The target is a winged helix-turn-helix domain-containing protein from Nitrospira sp.: MLRTDALESAIRQELARVGTCTLEELNERVPYYSWNQVFSAVDRLSRAGTVTLQRPDSSDYILSLAPR

The starting binder is a nanobody, numbered sequentially along its chain: QVQLQESGGGLVAAGGSLRLSCAASGNSGEIANTGWYRQAPGKERELVASITSGGRTQYADSVKGRFTISRDNAKNTVYLAMASLKPEDTAVYYCAAYVLDPLPGLPNSARLSTYWGQGTQVTVSS

Predicted starting complex, target first:
Amino acid sequence: MLRTDALESAIRQELARVGTCTLEELNERVPYYSWNQVFSAVDRLSRAGTVTLQRPDSSDYILSLAPR
Amino acid sequence: QVQLQESGGGLVAAGGSLRLSCAASGNSGEIANTGWYRQAPGKERELVASITSGGRTQYADSVKGRFTISRDNAKNTVYLAMASLKPEDTAVYYCAAYVLDPLPGLPNSARLSTYWGQGTQVTVSS
């Protein structure tokens, strides 16, 4: 349980740095985790309201930190 | 909202082959990633293989070279071809999908949700 905090923190830090990225780009930036670990962390972050996934122009979904 | 149905499990002799299927149905968003997991008695569920919507694959070290994951987008189905099966591959195999579900009232926004199948038993006899 607490070990997943490191991945969630890394995701938040990366999004703070770059602003937005795709899920594919996120997988490339946290290479020591499996894609399933990354997607599960994004599931948890999105349920908590910490991140959003948006598709403003019919492109890929873009992940970003939620304003709050 | 997404339903996953696994099939193709059964009893097979060591050295044999099986192909598992995971068919997705229901009112689904875009599937970003599909994975196969397995759980042997007394052990934790472990990732076996996954495939992204772009077709990139990952495998557990224990199955590399023996298992192949693939997807048929027209049928919304992901397959796990298992070859050179060993008794230690005996487990319940679960399909999981990571789905971009549109948020109600915000059609350009989504949540990433995880859906699981009920599992299919694979038993490899020596």

Every structure and outcome here comes from a computer prediction, and none has been measured.

Is the Tyr98→His + Leu100→Phe variant predicted to bind more tightly than the starting design? Both edits lie in CDR3, where Tyr98 packs on the target's Asn36, Phe39 and Ser40, hydrogen-bonding to the last, and Leu100 rests on its Tyr61. Yes, predicted binding is tighter, and this variant becomes the parent for the next step. His98 keeps only Phe39, while Phe100 spreads across Leu23, Leu53 and Tyr61. That wider hydrophobic contact may help, though either edit could be responsible.

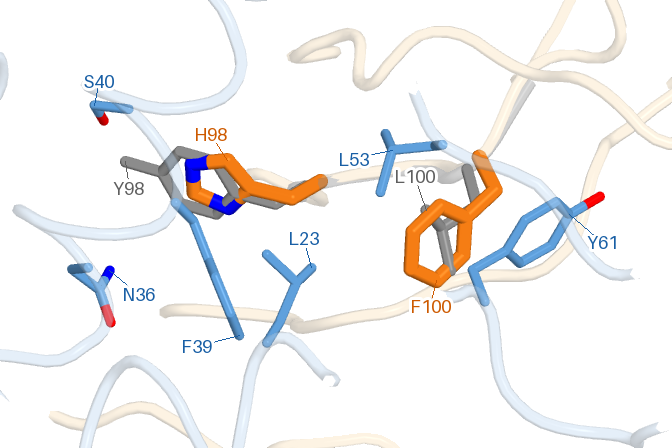
Tyr98→His + Leu100→Phe, with old side chains in gray, new ones in orange, and the target's Leu23, Asn36, Phe39, Ser40, Leu53 and Tyr61 in blue. Each close-up shows one of several predicted models, with close polar atoms joined by dashes; the text goes by what most predictions agree on, which may be fewer bonds.

True or false: would Ala32→Met + Ser50→Leu boost predicted affinity? Ala32 in CDR1 grazes the target's Phe39, and Ser50 in CDR2 hydrogen-bonds to its Asn36. False; predicted affinity falls sharply, and the parent stays. No reliable bound arrangement emerges, so there are no new contacts to read. One or both larger side chains may simply not fit.

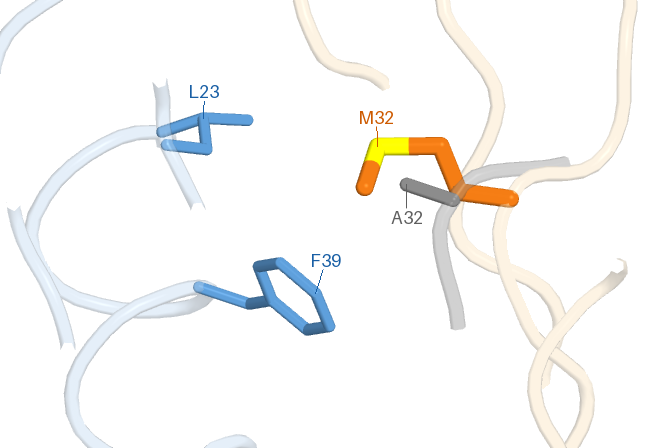
Ala32→Met, with the target's Leu23 and Phe39.

Should we expect Ser109→Thr to keep, gain or lose binding? This CDR3 serine only brushes the target's strand residues Leu53 and Gln54. It is likely to gain binding, and the edit is carried forward. Thr109 packs on Gln54, and the binder's Leu112 gains a backbone hydrogen bond to the target's Ser46. Threonine's branched side chain favors an extended backbone, which may steady the loop along the strand.

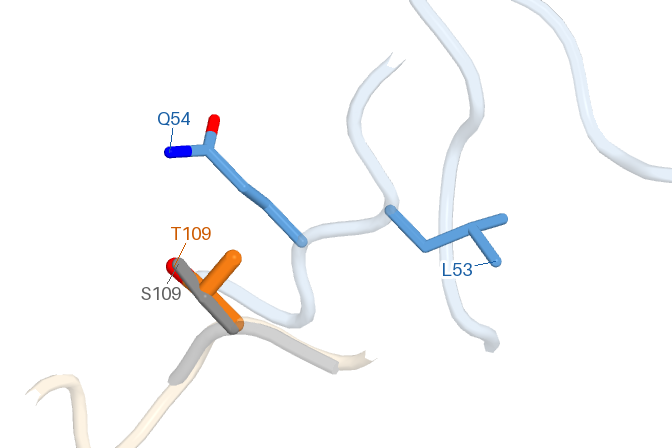
Ser109→Thr beside the target's Leu53 and Gln54.

How does Asn33→Thr + Arg111→Lys alter the modelled interaction? In the parent, Asn33 of CDR1 hydrogen-bonds to the target's Asn36 and packs on Phe39, while Arg111 of CDR3 lies near a like charge, the target's Arg47. The modelled interaction is diminished, so the pair is dropped. Thr33 keeps only Phe39, and Lys111 skims Ser46 and Leu53. The binder's Ser50, His98 and Leu112 also lose hydrogen bonds, which may outweigh any relief from repulsion.

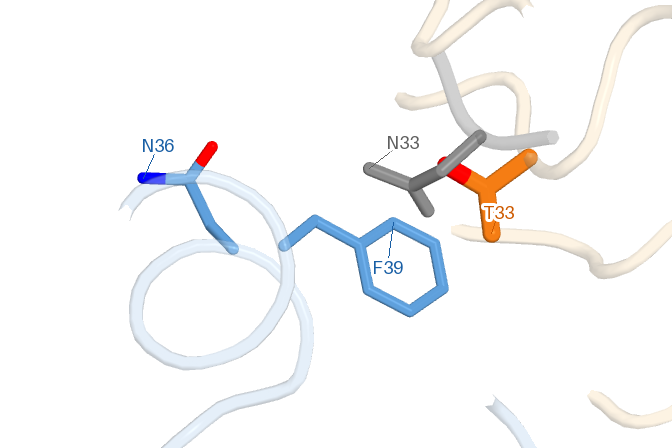
Asn33→Thr with the target's Asn36 and Phe39.

If Arg56→Gly + Asn108→Gln were the only difference from the parent, would predicted binding remain the same? Arg56 in CDR2 forms a salt bridge with the target's Glu24 and packs on Trp35. Asn108 in CDR3 packs on the target's Arg55 and pairs with it backbone to backbone. No, it is predicted to decrease, and neither edit is kept. Gln108 preserves the backbone bond but not the packing, and glycine gives up the salt bridge and nearly all contact with Trp35. Either loss could matter.

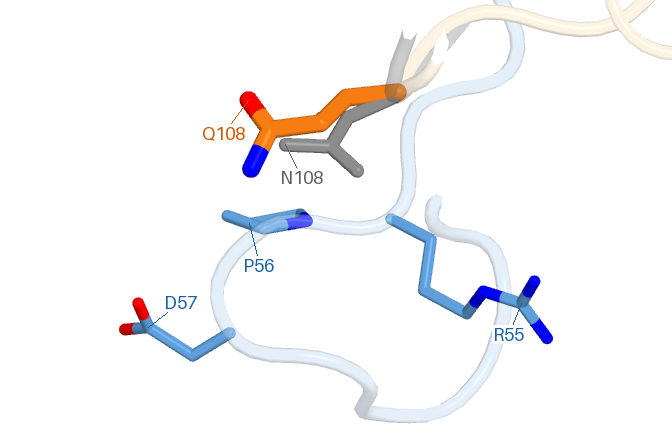
Asn108→Gln near the target's Arg55, Pro56 and Asp57.

Does the Leu112→Val variant bind more tightly in the prediction? Leu112 in CDR3 lies against the target's Leu23, Phe39 and Val42, with a backbone hydrogen bond to Ser46. No; predicted binding is weaker, and leucine stays. Val112 touches Val42, Asp43 and Leu53 instead, and the binder's Gln58 loses its hydrogen bond to the backbone of the target's Trp35. Leucine's longer reach and later branch point probably suit this hydrophobic patch better.

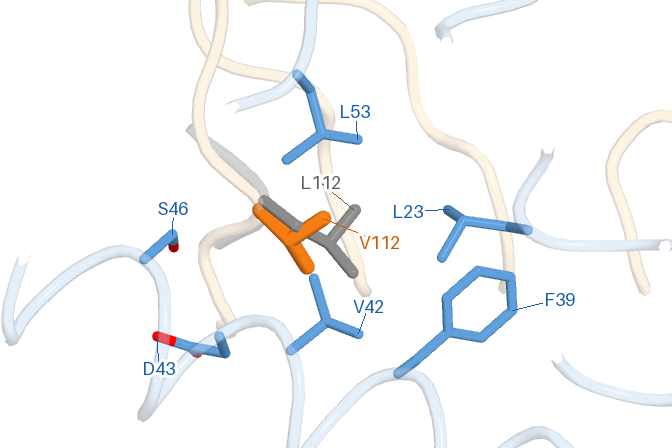
Leu112→Val among the target's Leu23, Phe39, Val42, Asp43, Ser46 and Leu53.

True or false: would His98→Ser raise the computed affinity? In the current parent, His98 packs on the target's Asn36 and Phe39 and hydrogen-bonds to Ser40. False; computed affinity goes down, so histidine remains. Ser98 retains only Phe39, and the backbone bond from the binder's Leu112 to the target's Ser46 disappears. Serine is probably too short to cover this stretch of helix.

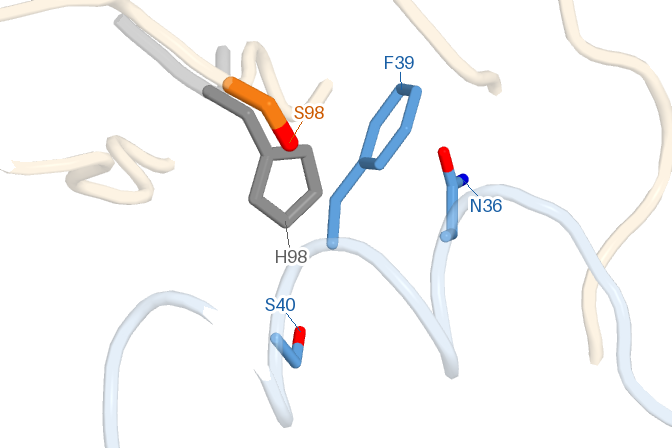
His98→Ser with the target's Asn36, Phe39 and Ser40.

Is His98→Trp + Ala110→Tyr expected to keep, gain or lose binding? His98 has the contacts just described, while Ala110 in CDR3 pairs its backbone with the target's Leu53 and packs on Tyr61. It is likely to lose a great deal, and is set aside. Tyr110 keeps alanine's contacts and adds Arg55, and the binder's Glu30 reaches Tyr61. But Trp98 lacks the Ser40 bond, and the binder's Tyr37 and Ser50 lose contacts with the target's Asn36. The added bulk may pry that side of the interface loose.

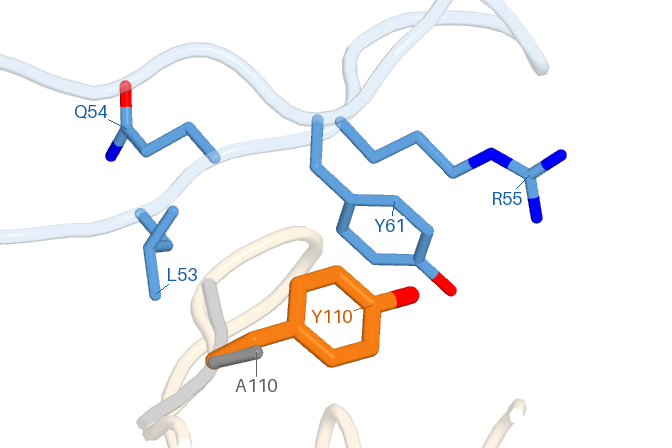
Ala110→Tyr with the target's Leu53, Gln54, Arg55 and Tyr61.

What does Arg56→Pro + Ala110→Arg do to the predicted interaction? Arg56 holds the target's Glu24 and Trp35, and Ala110 sits against its Leu53 and Tyr61. The predicted interaction is greatly diminished, and the parent stands. The model finds no convincing way to seat this binder. Proline cannot form the salt bridge and constrains CDR2, while arginine at 110 brings bulk and positive charge near the target's Arg55, so either could be at fault.

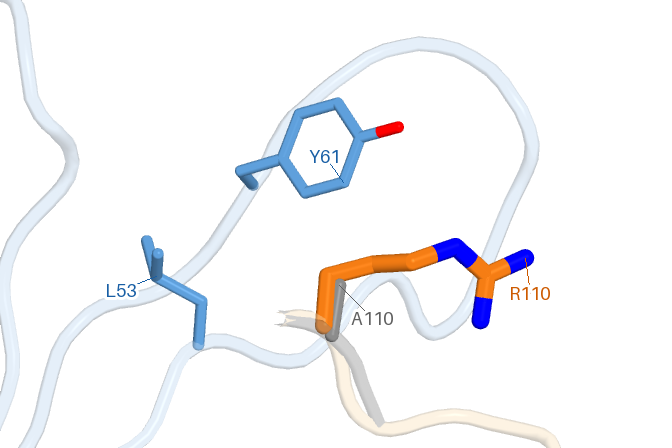
Ala110→Arg beside the target's Leu53 and Tyr61.

With Ser50→Arg as the only change, would modelled binding remain the same? The serine's contact is its hydrogen bond to the target's Asn36. No, modelled binding would decrease steeply, so serine stays. Arg50 packs on Trp35 instead, and the binder's Asn33 and framework Leu47 both lose hold of Asn36. Despite a few new contacts elsewhere, a long side chain here seems to disrupt the close fit around Asn36.

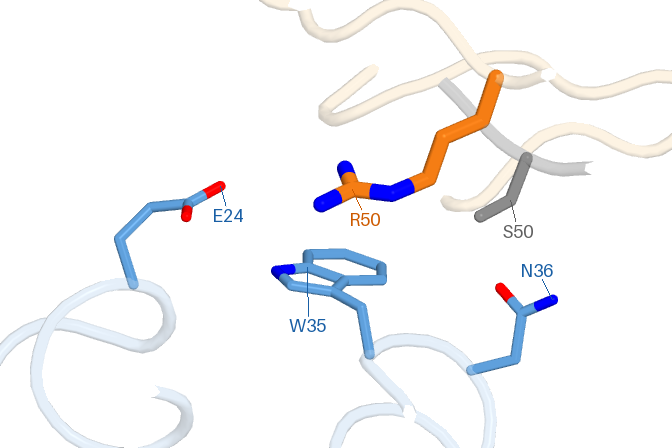
Ser50→Arg with the target's Glu24, Trp35 and Asn36.

Is the Asn33→Leu variant computed to bind more tightly than the parent? Asn33 hydrogen-bonds to the target's Asn36 and leans on Phe39. Yes, it is computed to bind more tightly, and it becomes the parent. Leu33 packs on Trp35, Asn36 and Phe39, and the binder's Ala32 now meets Phe39 too. Hydrogen bonds from positions 33 and 98 are lost, so hydrophobic contact with the two aromatic rings appears to be worth more.

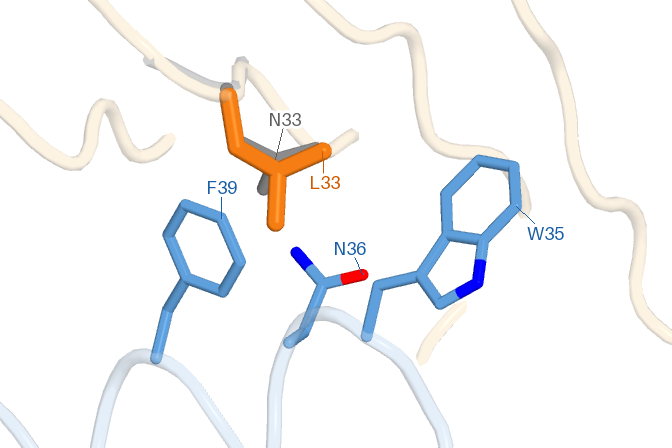
Asn33→Leu against the target's Trp35, Asn36 and Phe39.

True or false: would Glu30→Asp + Leu33→Glu improve predicted affinity? Glu30 in CDR1 makes a salt bridge with the target's Arg55, and Leu33 spans Trp35, Asn36 and Phe39. False; predicted affinity goes down, and both edits are discarded. Asp30 keeps the salt bridge, but Glu33 touches only Trp35, and the binder's Leu47 and Ser50 let go of Asn36. A charge in this aromatic setting is the likelier cause, though it is not tested alone.

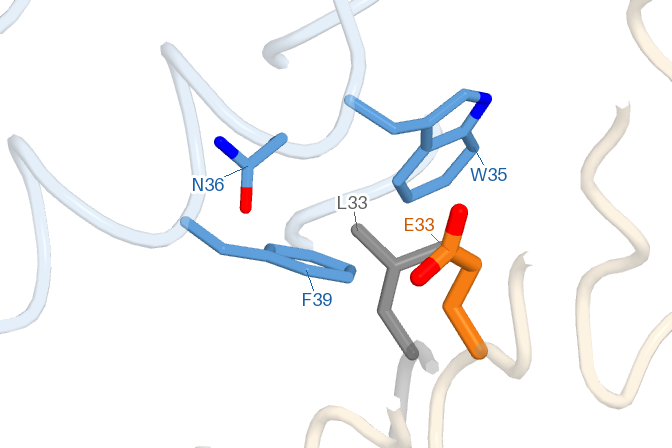
Leu33→Glu with the target's Trp35, Asn36 and Phe39.

Would Ser50→Leu + Ala110→Glu be expected to keep, gain or lose binding? Ser50 bonds to the target's Asn36, and Ala110 to the backbone of Leu53 while packing on Tyr61. It is likely to lose binding heavily, so the parent is unchanged. The binder shifts on the target: Leu50 moves onto Trp35, Glu110 loses the backbone pairing and hardly meets Tyr61, and His98 leaves Phe39 and Ser40. Crowding at either small residue could explain the displacement.

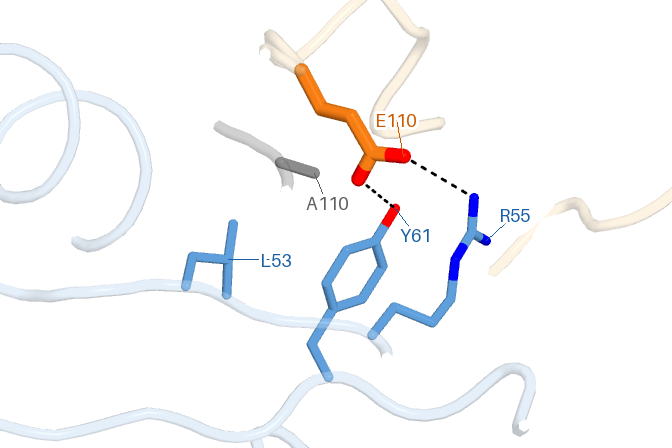
Ala110→Glu near the target's Leu53, Arg55 and Tyr61.

How does Phe100→Leu + Asn108→Phe change the computed interaction? Phe100 covers the target's Leu23, Leu53 and Tyr61, while Asn108 bonds to the backbone of Arg55 and packs on Arg55 and Pro56. The computed interaction is diminished, and the pair is not kept. Phe108 makes the same contacts as asparagine, Leu100 reaches only Tyr61, and the binder's Ala32 slips off Phe39. Lost packing may contribute, but the two edits cannot be separated.

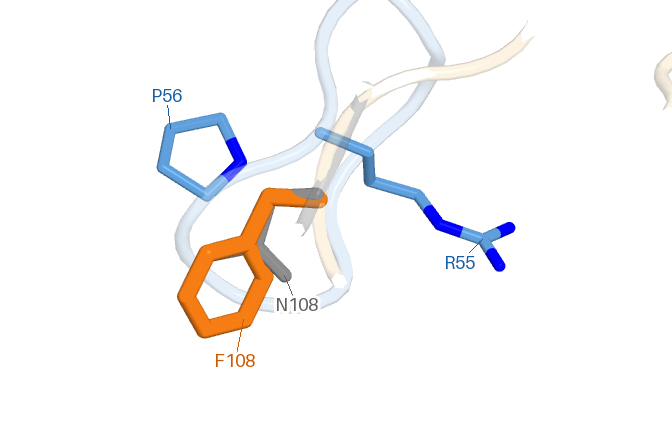
Asn108→Phe beside the target's Arg55 and Pro56.

If Ala32→Arg were the sole edit, would predicted binding stay the same? Ala32 now packs on the target's Phe39. No, it is predicted to decrease, and alanine stays. Arg32 keeps Phe39 and adds salt bridges to the target's Glu24 and Asp60, so the contacts do not explain the result.

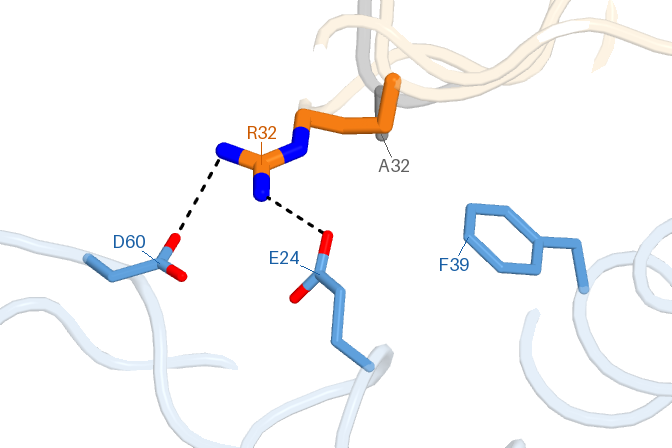
Ala32→Arg with the target's Glu24, Phe39 and Asp60.

Does the Thr57→Val variant bind more tightly in the model? Thr57 in CDR2 makes only glancing contact with the target's Trp35. No, modelled binding is essentially unchanged, and the parent keeps threonine. Val57 is just as peripheral, which is probably why swapping a hydroxyl for a methyl matters so little.

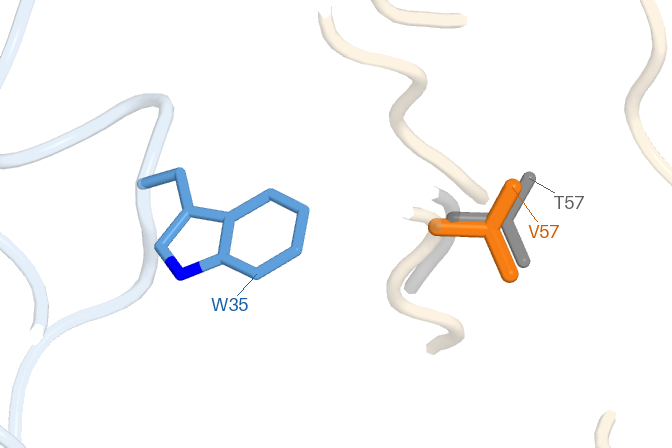
Thr57→Val near the target's Trp35.

True or false: would Ser50→Thr + Thr109→Ile boost computed affinity? Ser50 hydrogen-bonds to the target's Asn36, and in this parent Thr109 only lightly touches Leu53 and Gln54. False; computed affinity drops a long way, and both edits are left behind. Thr50 loses the bond and merely grazes Trp35 and Asn36, while Ile109 stays marginal. Even one extra methyl may be too much at position 50, although isoleucine could share the blame.

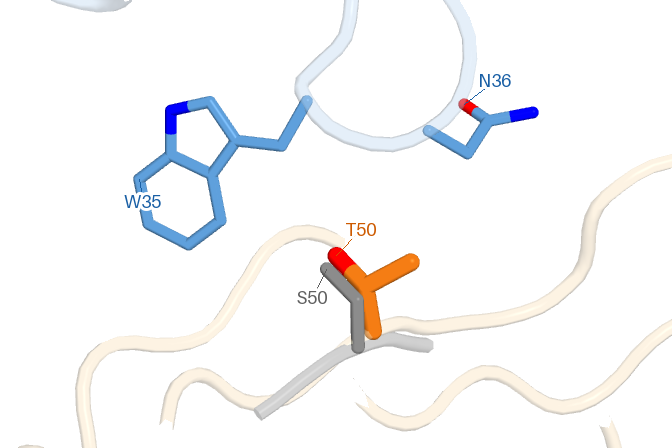
Ser50→Thr with the target's Trp35 and Asn36.

Do we expect Leu112→Ile + Ser113→Ile to keep, gain or lose binding? Leu112 packs on the target's Leu23, Phe39 and Val42, and its CDR3 neighbor Ser113 brushes Asp43. It is likely to lose much of its binding, so the parent holds. Ile112 trades Leu23 for Asp43 and Leu53, Ile113 finds no stable contact, and the binder's Thr114 loses its backbone bond to Asp43. Two bulky residues branched close to the backbone may distort this end of the loop.

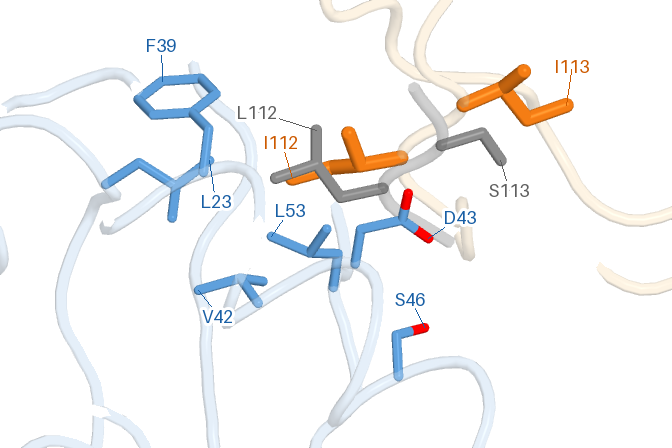
Leu112→Ile + Ser113→Ile with the target's Leu23, Phe39, Val42, Asp43, Ser46 and Leu53.

How does Leu33→Phe + Phe100→Ile alter the predicted interaction? Leu33 lies on the target's Trp35, Asn36 and Phe39, and Phe100 on its Leu23, Leu53 and Tyr61. The predicted interaction is enhanced, and both edits are kept. Phe33 holds the same three partners, plausibly fitting well between the aromatic rings. Ile100 touches only Tyr61, so broad coverage from that position is evidently dispensable. The binder's Pro107 gains a backbone hydrogen bond to Tyr61, while Glu30 loses its salt bridge and Tyr37 its hydrogen bond. Neither edit can be credited alone.

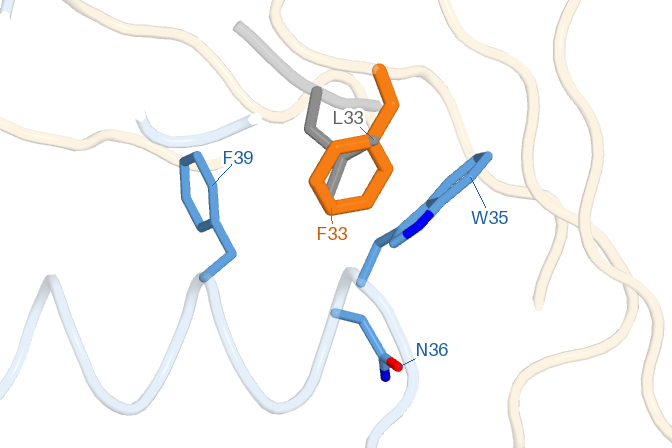
Leu33→Phe against the target's Trp35, Asn36 and Phe39.

This is the best design overall, predicted to bind far better than the start and with a confidently modelled interface. It carries Asn33→Phe + Tyr98→His + Leu100→Ile + Ser109→Thr: QVQLQESGGGLVAAGGSLRLSCAASGNSGEIAFTGWYRQAPGKERELVASITSGGRTQYADSVKGRFTISRDNAKNTVYLAMASLKPEDTAVYYCAAHVIDPLPGLPNTARLSTYWGQGTQVTVSS

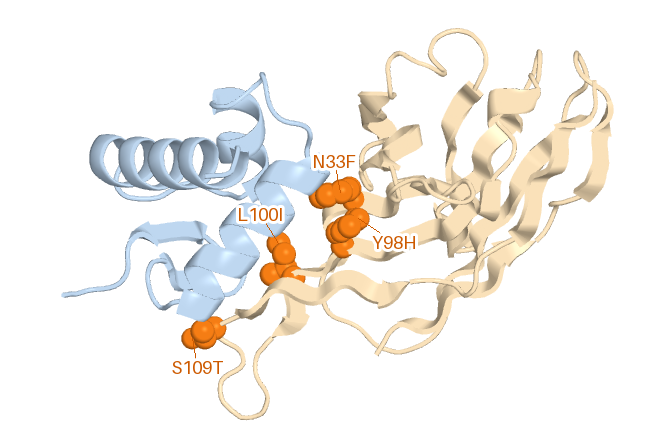
The final complex, with the target in pale blue, the binder in pale orange and the side chains that differ from the start as orange spheres.

The predictions favor a binder that covers the target's Trp35, Asn36 and Phe39 closely. That means a sizeable hydrophobic residue at binder position 33, leucine or phenylalanine, and histidine rather than serine at 98. Framework Tyr37 and Leu47 pack on Asn36, Thr52 and Gln58 meet Trp35, and Arg56 adds a salt bridge to Glu24. Position 50 appears to need serine's small size, since every variant with something larger there fares far worse.

Along the target's strand and the adjoining loop, the favored CDR3 uses backbone hydrogen bonds from Pro107, Asn108 and Ala110 to the target's Leu53, Arg55 and Tyr61. Threonine is preferred to serine at 109, a hydrophobic residue at 100 rests on Tyr61, and leucine at 112 fills the patch around Phe39 and Val42.

The predictions argue against enlarging binder positions 32 and 50 or putting valine at 112. Less certainly, because these come only in paired edits, they disfavor bulk or charge at 110, a charge at 33 and removing Arg56. They also give no reason to chase salt bridges for their own sake, as the best design gives one up.